Designing a minibinder against ribosomal protein uL29

The target was the bacterial large ribosomal subunit protein uL29.

Target sequence: MKAAKLRDLSEDELRQRARELTEEVFNLRFQLSMGVAKNPSRVGQARRDLARVNTVLRERAVDARGAASATSGAAGLGSKRTSG

Starting binder sequence: NSAQKKMMKIIDKNFKLDIKELFDFFKNNADADPDYIFDYLNFTFEIFMKQAKKHVDEFIKKNPGADPKKFDKQLKKIEKEFEKIMKKFKKAFQ

Structure prediction before any mutation:
């Protein structure tokens, strides 16, 4: 799934997706270690998908710091979300 | 029991891989919010423990001669090692 489509998801949906993919990656890694993996190529696919989800989550964590800084630096506006 | 020893080695190997990935994540994301970094590290370890316990349970079901107490001891040792590593990461931010 492309990162652009992931940005349409809520943070809660992204965290749930990350949890599911992390569980899949670790499960598949254990299966590979035990010599019982049925689909070894799925590890790479799942890791790629997880990396894309984590990229979006990290972007939001960085944006949240930038938003807090912009709110701090927006003294001239005086707005704490004037709308509410 | 050589099957149980092999399973315990697999668990240790996967934990070492997870630790390497956590160090790489920490290094590559040091500019992000610390709460995000530590949430990710804790979350990832929680999932590791969940998957390790799942595979241990399945192993014990298939191997009636297995000793569950040895796996419990191993997993508790892994938890203590993770807590020690997390303290080092927290110190690096302070």
């Amino acid at each position: 799934m492309k990162a652009a489509k992931l940005r349409d998801l809520s943070e809660d949906e992204l965290r749930q997706r990350a949890r599911e993919l992390t569980e899949e990656v670790f499960n598949l890694r254990f299966q590979l270690s035990m010599g019982v993996a049925k689909n070894p190529s799925r590890v790479g696919q799942a890791r790629r998908d997880l990396a894309r989800v984590n990229t979006v989550l990290r972007e939001r964590a960085v944006d949240a710091r930038g938003a807090a800084s912009a709110t701090s630096g927006a003294a001239g506006l005086g707005s704490k979300r004037t709308s509410g | 029991n050589s099957a149980q020893k092999k399973m315990m080695k697999i668990i240790d190997k996967n934990f070492k891989l997870d630790i390497k990935e956590l160090f790489d994540f920490f290094k590559n994301n040091a500019d992000a919010d610390p709460d995000y970094i530590f949430d990710y590290l804790n979350f990832t370890f929680e999932i590791f423990m969940k998957q390790a316990k799942k595979h241990v349970d399945e192993f014990i079901k298939k191997n009636p001669g297995a000793d569950p107490k040895k796996f419990d001891k191993q997993l508790k040792k892994i938890e203590k090692e993770f807590e020690k590593i997390m303290k080092k990461f927290k110190k690096a931010f302070q």

All the structures and effects on binding described here came from computation, and none from measurement.

1. The first candidate had glutamine in place of the binder's Met7, which lay against the target's Met34. It underperformed in silico, so the starting design remained the parent sequence. No reliable model of the complex emerged, but a polar amide was probably a poorer partner for the hydrophobic Met34.

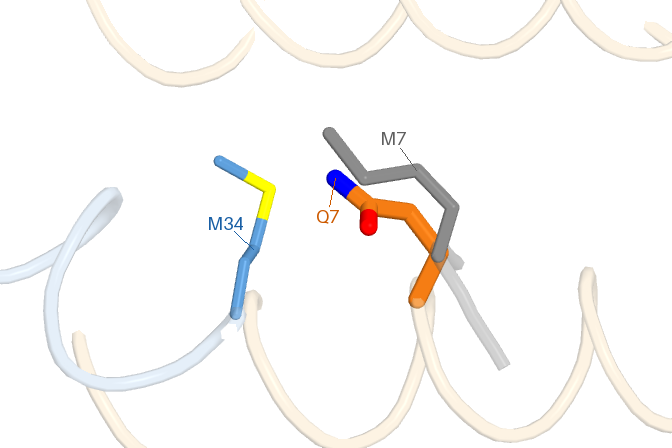
Glutamine in place of Met7 near the target's Met34, with the old side chain in gray, the new one in orange and target residues in blue. The close-ups each come from a single predicted structure, whose polar contacts are dashed; the description keeps to bonds found in a majority of the models.

2. Next came threonine in place of Asn14 and glutamate in place of Tyr36. Asn14 had hydrogen-bonded to the target's Arg29 and Ser33 and touched its Phe30, while Tyr36 had rested on its Arg58. The pair was predicted to impair binding severely and was dropped. The binder could not be placed with confidence; losing the asparagine's hydrogen bonds was a plausible cause, but either change could have been responsible.

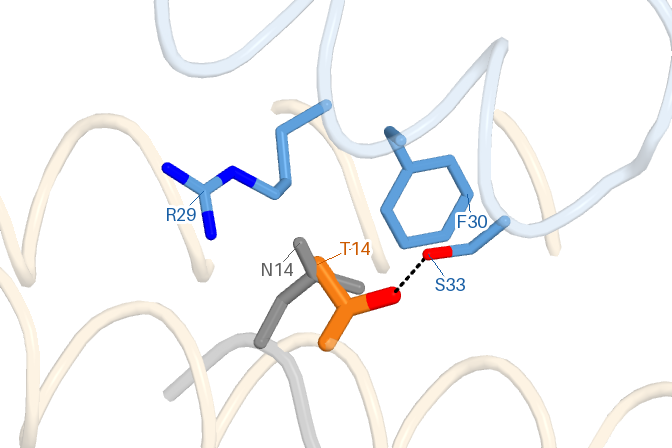
Threonine in place of Asn14, with the target's Arg29, Phe30 and Ser33.

3. On the binder's second helix, valine went in place of Gln51, which sat against the target's Glu23, Phe26, Asn27 and Phe30. This candidate outperformed the starting design in silico and became the parent sequence. Valine kept the same neighbors, suggesting that a compact, nonpolar side chain suited the aromatic rings better than a flexible amide.

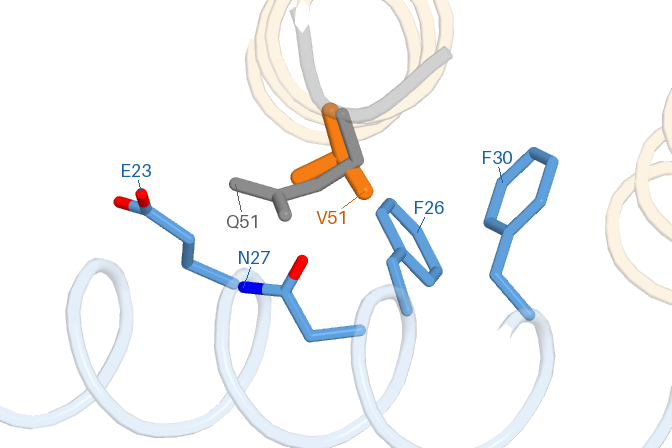
Valine in place of Gln51, with the target's Glu23, Phe26, Asn27 and Phe30.

4. This candidate carried threonine in place of Leu17, which touched the target's Arg29, and methionine in place of Tyr36, which now only grazed the target's Asn54 and Arg58. Predicted binding hardly moved, and neither change was kept. Threonine still met Arg29 and methionine lay against Arg58, so both apparently stood in adequately without adding much.

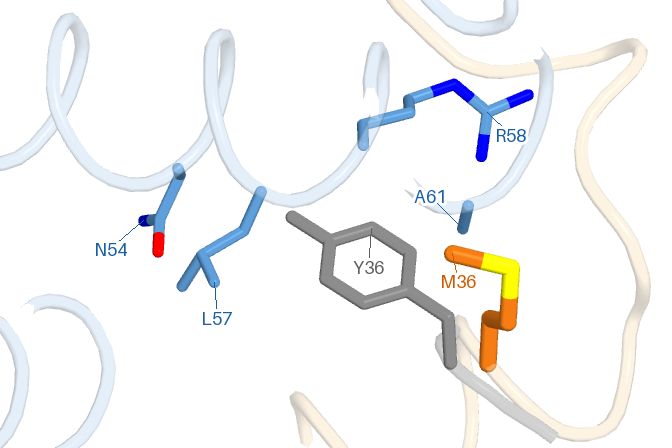
Methionine in place of Tyr36, with the target's Asn54, Leu57, Arg58 and Ala61.

5. Glutamine was tried in place of Tyr40, whose ring brushed the target's Asn54. The candidate roughly matched the parent sequence in silico and was set aside. The binder shifted on the target, leaving glutamine just within reach of the target's Leu77. One marginal contact seemed to have replaced another.

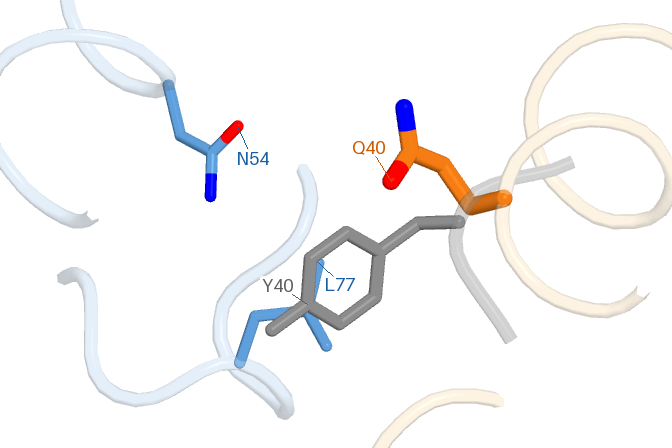
Glutamine in place of Tyr40, with the target's Asn54 and Leu77.

6. Aspartate went in place of Glu46, which had no consistent contact with the target. Predicted binding stayed about level, and the parent sequence stood. Aspartate found no partner either, and although the binder's Leu17 lost contact with the target's Arg29, that appeared to matter little.

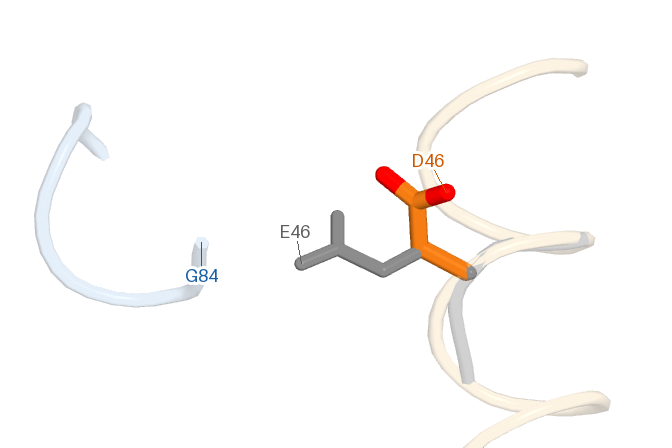
Aspartate in place of Glu46, with the target's Gly84 and the earlier binder superimposed on the new model.

7. Serine in place of Asn29 was paired with threonine in place of Ile47. Asn29 had hydrogen-bonded to the target's Arg58, and Ile47 had nestled among its Arg19, Thr22, Glu23 and Phe26. The pair made little difference in silico and was not retained. Serine only skimmed Arg58, while threonine kept all those neighbors except Arg19. New hydrogen bonds elsewhere, to the target's Arg29 and Arg65, may have offset the losses.

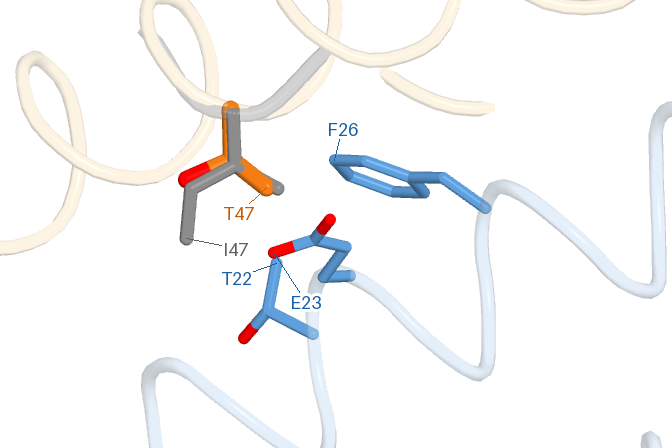
Threonine in place of Ile47, with the target's Thr22, Glu23 and Phe26 and the earlier binder superimposed on the new model.

8. Another candidate put glutamate in place of Ile47, in that same patch, and asparagine in place of Gln94, which had no regular target partner. These changes were predicted to impair binding and were discarded. Glutamate formed a salt bridge with the target's Arg19 but also came close to its Glu23. Repulsion between the acids, and the cost of partly burying a charge, probably outweighed the bridge, although this change was not tested alone.

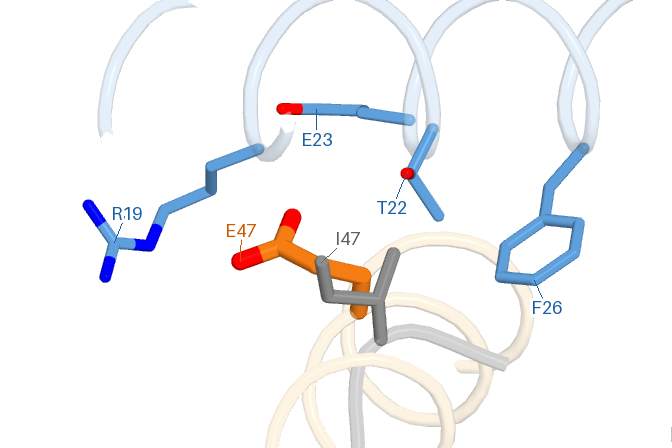
Glutamate in place of Ile47, with the target's Arg19, Thr22, Glu23 and Phe26.

9. Asparagine then went in place of Val51, which contacted the target's Glu23, Phe26, Asn27 and Phe30. The candidate underperformed in silico by a wide margin, so valine stayed. Asparagine hydrogen-bonded to Asn27 but gave up the packing, and the binder's His55 lost its own bond to Asn27. Despite new contacts elsewhere, the result suggested, as the comparison with glutamine had, that this spot favored nonpolar contact over an amide.

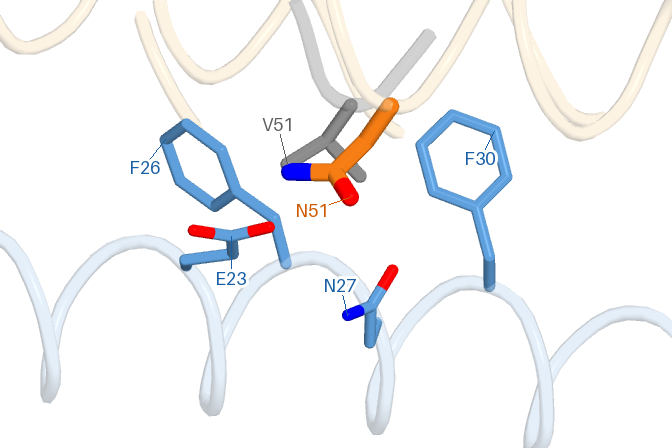
Asparagine in place of Val51, with the target's Glu23, Phe26, Asn27 and Phe30.

10. On the first helix, histidine was tried in place of Lys13, which made no lasting contact with the target. Binding was predicted to be much the same, and lysine stayed. Histidine only brushed the target's Ser33, presumably too lightly to matter.

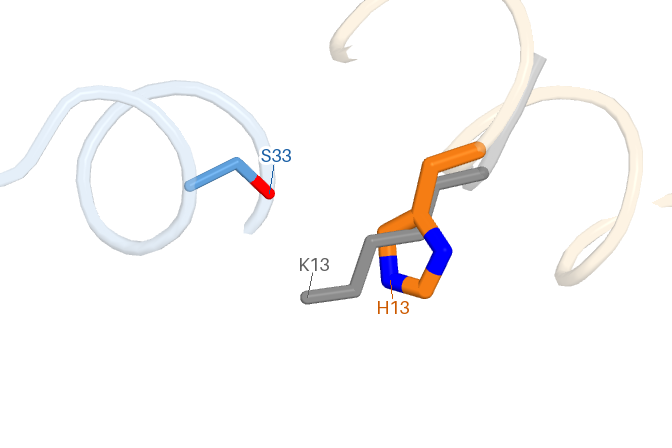
Histidine in place of Lys13, with the target's Ser33.

11. At the binder's C-terminus, serine went in place of Gln94, a residue without a stable target contact. The change was about neutral in silico and was not adopted. Serine was equally unengaged, consistent with this end contributing little to the interface.

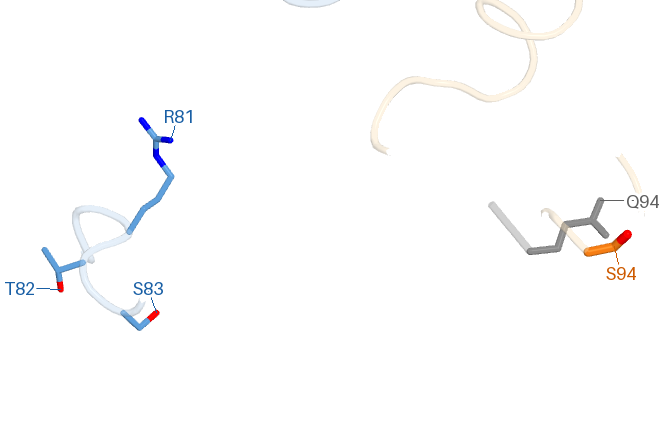
Serine in place of Gln94, with the target's Arg81, Thr82 and Ser83.

12. In the loop after the first helix, aspartate was put in place of Ala32, which had no persistent target partner. Predicted binding was essentially unchanged, and alanine remained. The new charge found no partner either. A salt bridge between the binder's Asp18 and the target's Arg29 disappeared, apparently at little cost.

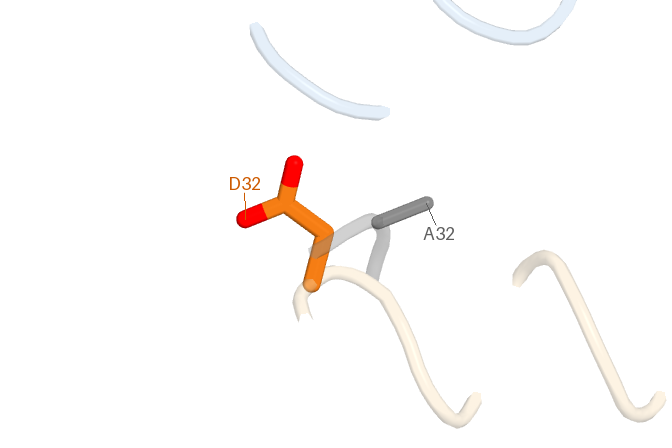
Aspartate in place of Ala32, with the earlier binder superimposed on the new model and no target residue near enough to draw.

13. Isoleucine was also tried in place of the unengaged Ala32. This candidate ran about even with the parent sequence in silico and was left behind. The larger side chain gained no hold on the target, so neither bulk nor negative charge seemed useful here.

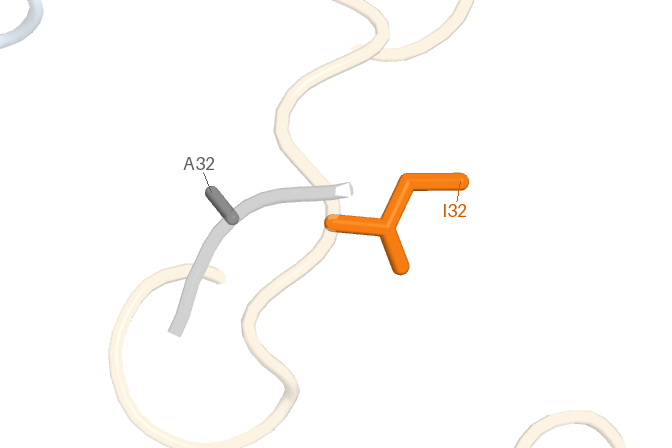
Isoleucine in place of Ala32, with the earlier binder superimposed on the new model and no target residue near enough to draw.

14. Tryptophan went in place of Tyr36, which lightly touched the target's Asn54 and Arg58. The change was predicted to improve binding and joined Val51 in the parent sequence. Tryptophan lay across the target's Leu57, Arg58 and Ala61. Its broad ring system probably covered nonpolar surface that tyrosine and methionine had left exposed.

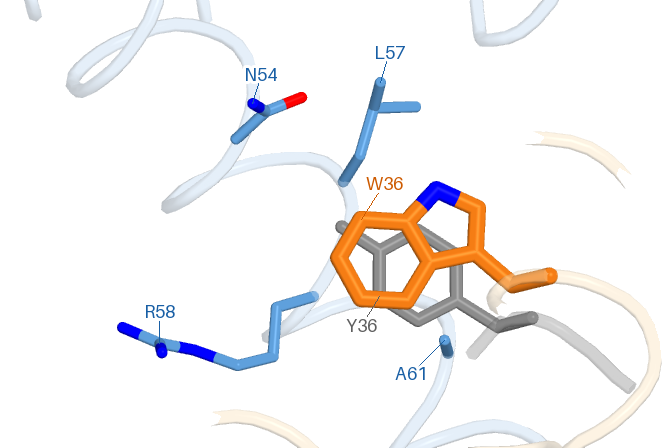
Tryptophan in place of Tyr36, with the target's Asn54, Leu57, Arg58 and Ala61.

15. Valine in place of Ile10 came with tyrosine in place of Phe25. Ile10 had leaned on the target's Phe30, Ser33 and Met34, whereas Phe25 had no dependable target contact. The candidate underperformed in silico and was dropped. Valine kept the same partners and tyrosine grazed the target's Arg58, but a backbone hydrogen bond now seen in the parent sequence, from the binder's Ala32 to the target's Arg65, was lost. So was contact between the binder's Phe43 and the target's Thr22. These losses may have mattered, but the contacts did not single out either change.

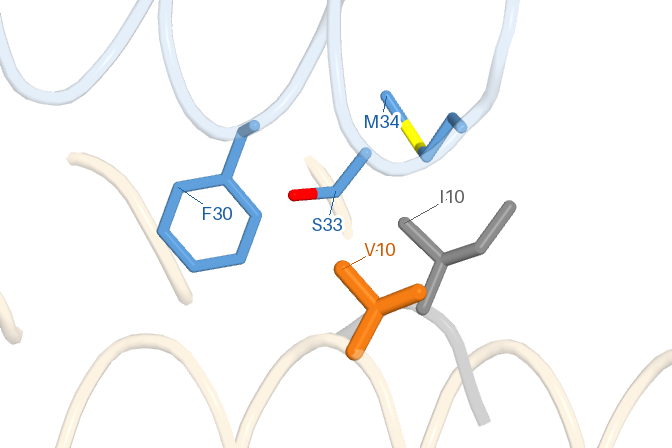
Valine in place of Ile10, with the target's Phe30, Ser33 and Met34.

16. Alanine in place of Asp18 was combined with aspartate in place of Phe43. Asp18 had rested against the target's Phe26, and Phe43 against the target's Ala18, Arg19 and Thr22. This candidate outperformed the parent sequence in silico, and both changes were kept. Alanine still touched Phe26, aspartate formed a salt bridge with Arg19, and the binder's Tyr40 gained a hydrogen bond to the target's Asn54. Removing a charge beside an aromatic ring, adding one opposite an arginine, or both could have explained the gain.

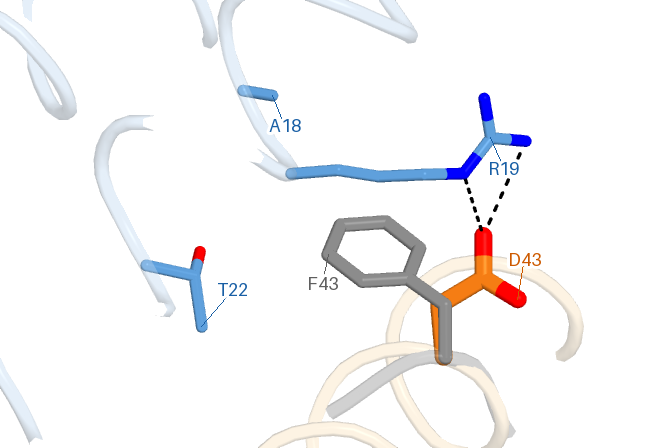
Aspartate in place of Phe43, with the target's Ala18, Arg19 and Thr22.

That candidate was the best overall. Carrying Ala18, Trp36, Asp43 and Val51, it far outperformed the starting design in silico, and its interface was predicted with confidence.

Final binder sequence: NSAQKKMMKIIDKNFKLAIKELFDFFKNNADADPDWIFDYLNDTFEIFMKVAKKHVDEFIKKNPGADPKKFDKQLKKIEKEFEKIMKKFKKAFQ

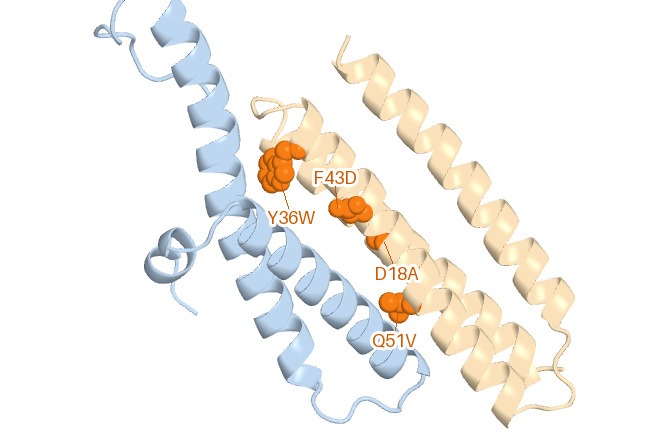
The whole final complex, with the target in pale blue, the binder in pale orange and the side chains that differ from the start as orange spheres.

Taken together, the predictions favored a binder that covered the target's Phe26, Phe30 and Met34 with nonpolar side chains. The binder's Met7, Ile10, Ala18, Ile47, Phe48, Val51 and Ala52 filled that role, with the clearest evidence for a compact hydrophobic residue at position 51. A second patch, formed by the target's Leu57, Arg58 and Ala61, favored a large aromatic at binder position 36.

Around these patches, the final model paired complementary polar groups. The binder's acidic Glu21, Asp31, Asp39 and Asp43 met target arginines, and its Lys50 met the target's Glu23. The binder's Asn14, Tyr40 and His55 hydrogen-bonded to the target's Ser33, Asn54 and Asn27, respectively, although most of these pairings were never tested individually.

The predictions argued against amides at binder positions 7 and 51. Less certainly, because the changes came in pairs, they also disfavored an acid at position 47 beside the target's Glu23, and the binder combinations of Thr14 with Glu36 and Val10 with Tyr25. The changes tried at binder positions 13, 32, 46 and 94 offered no predicted gain, and a new hydrogen bond or salt bridge did not appear to repay disturbing the nonpolar center of the interface.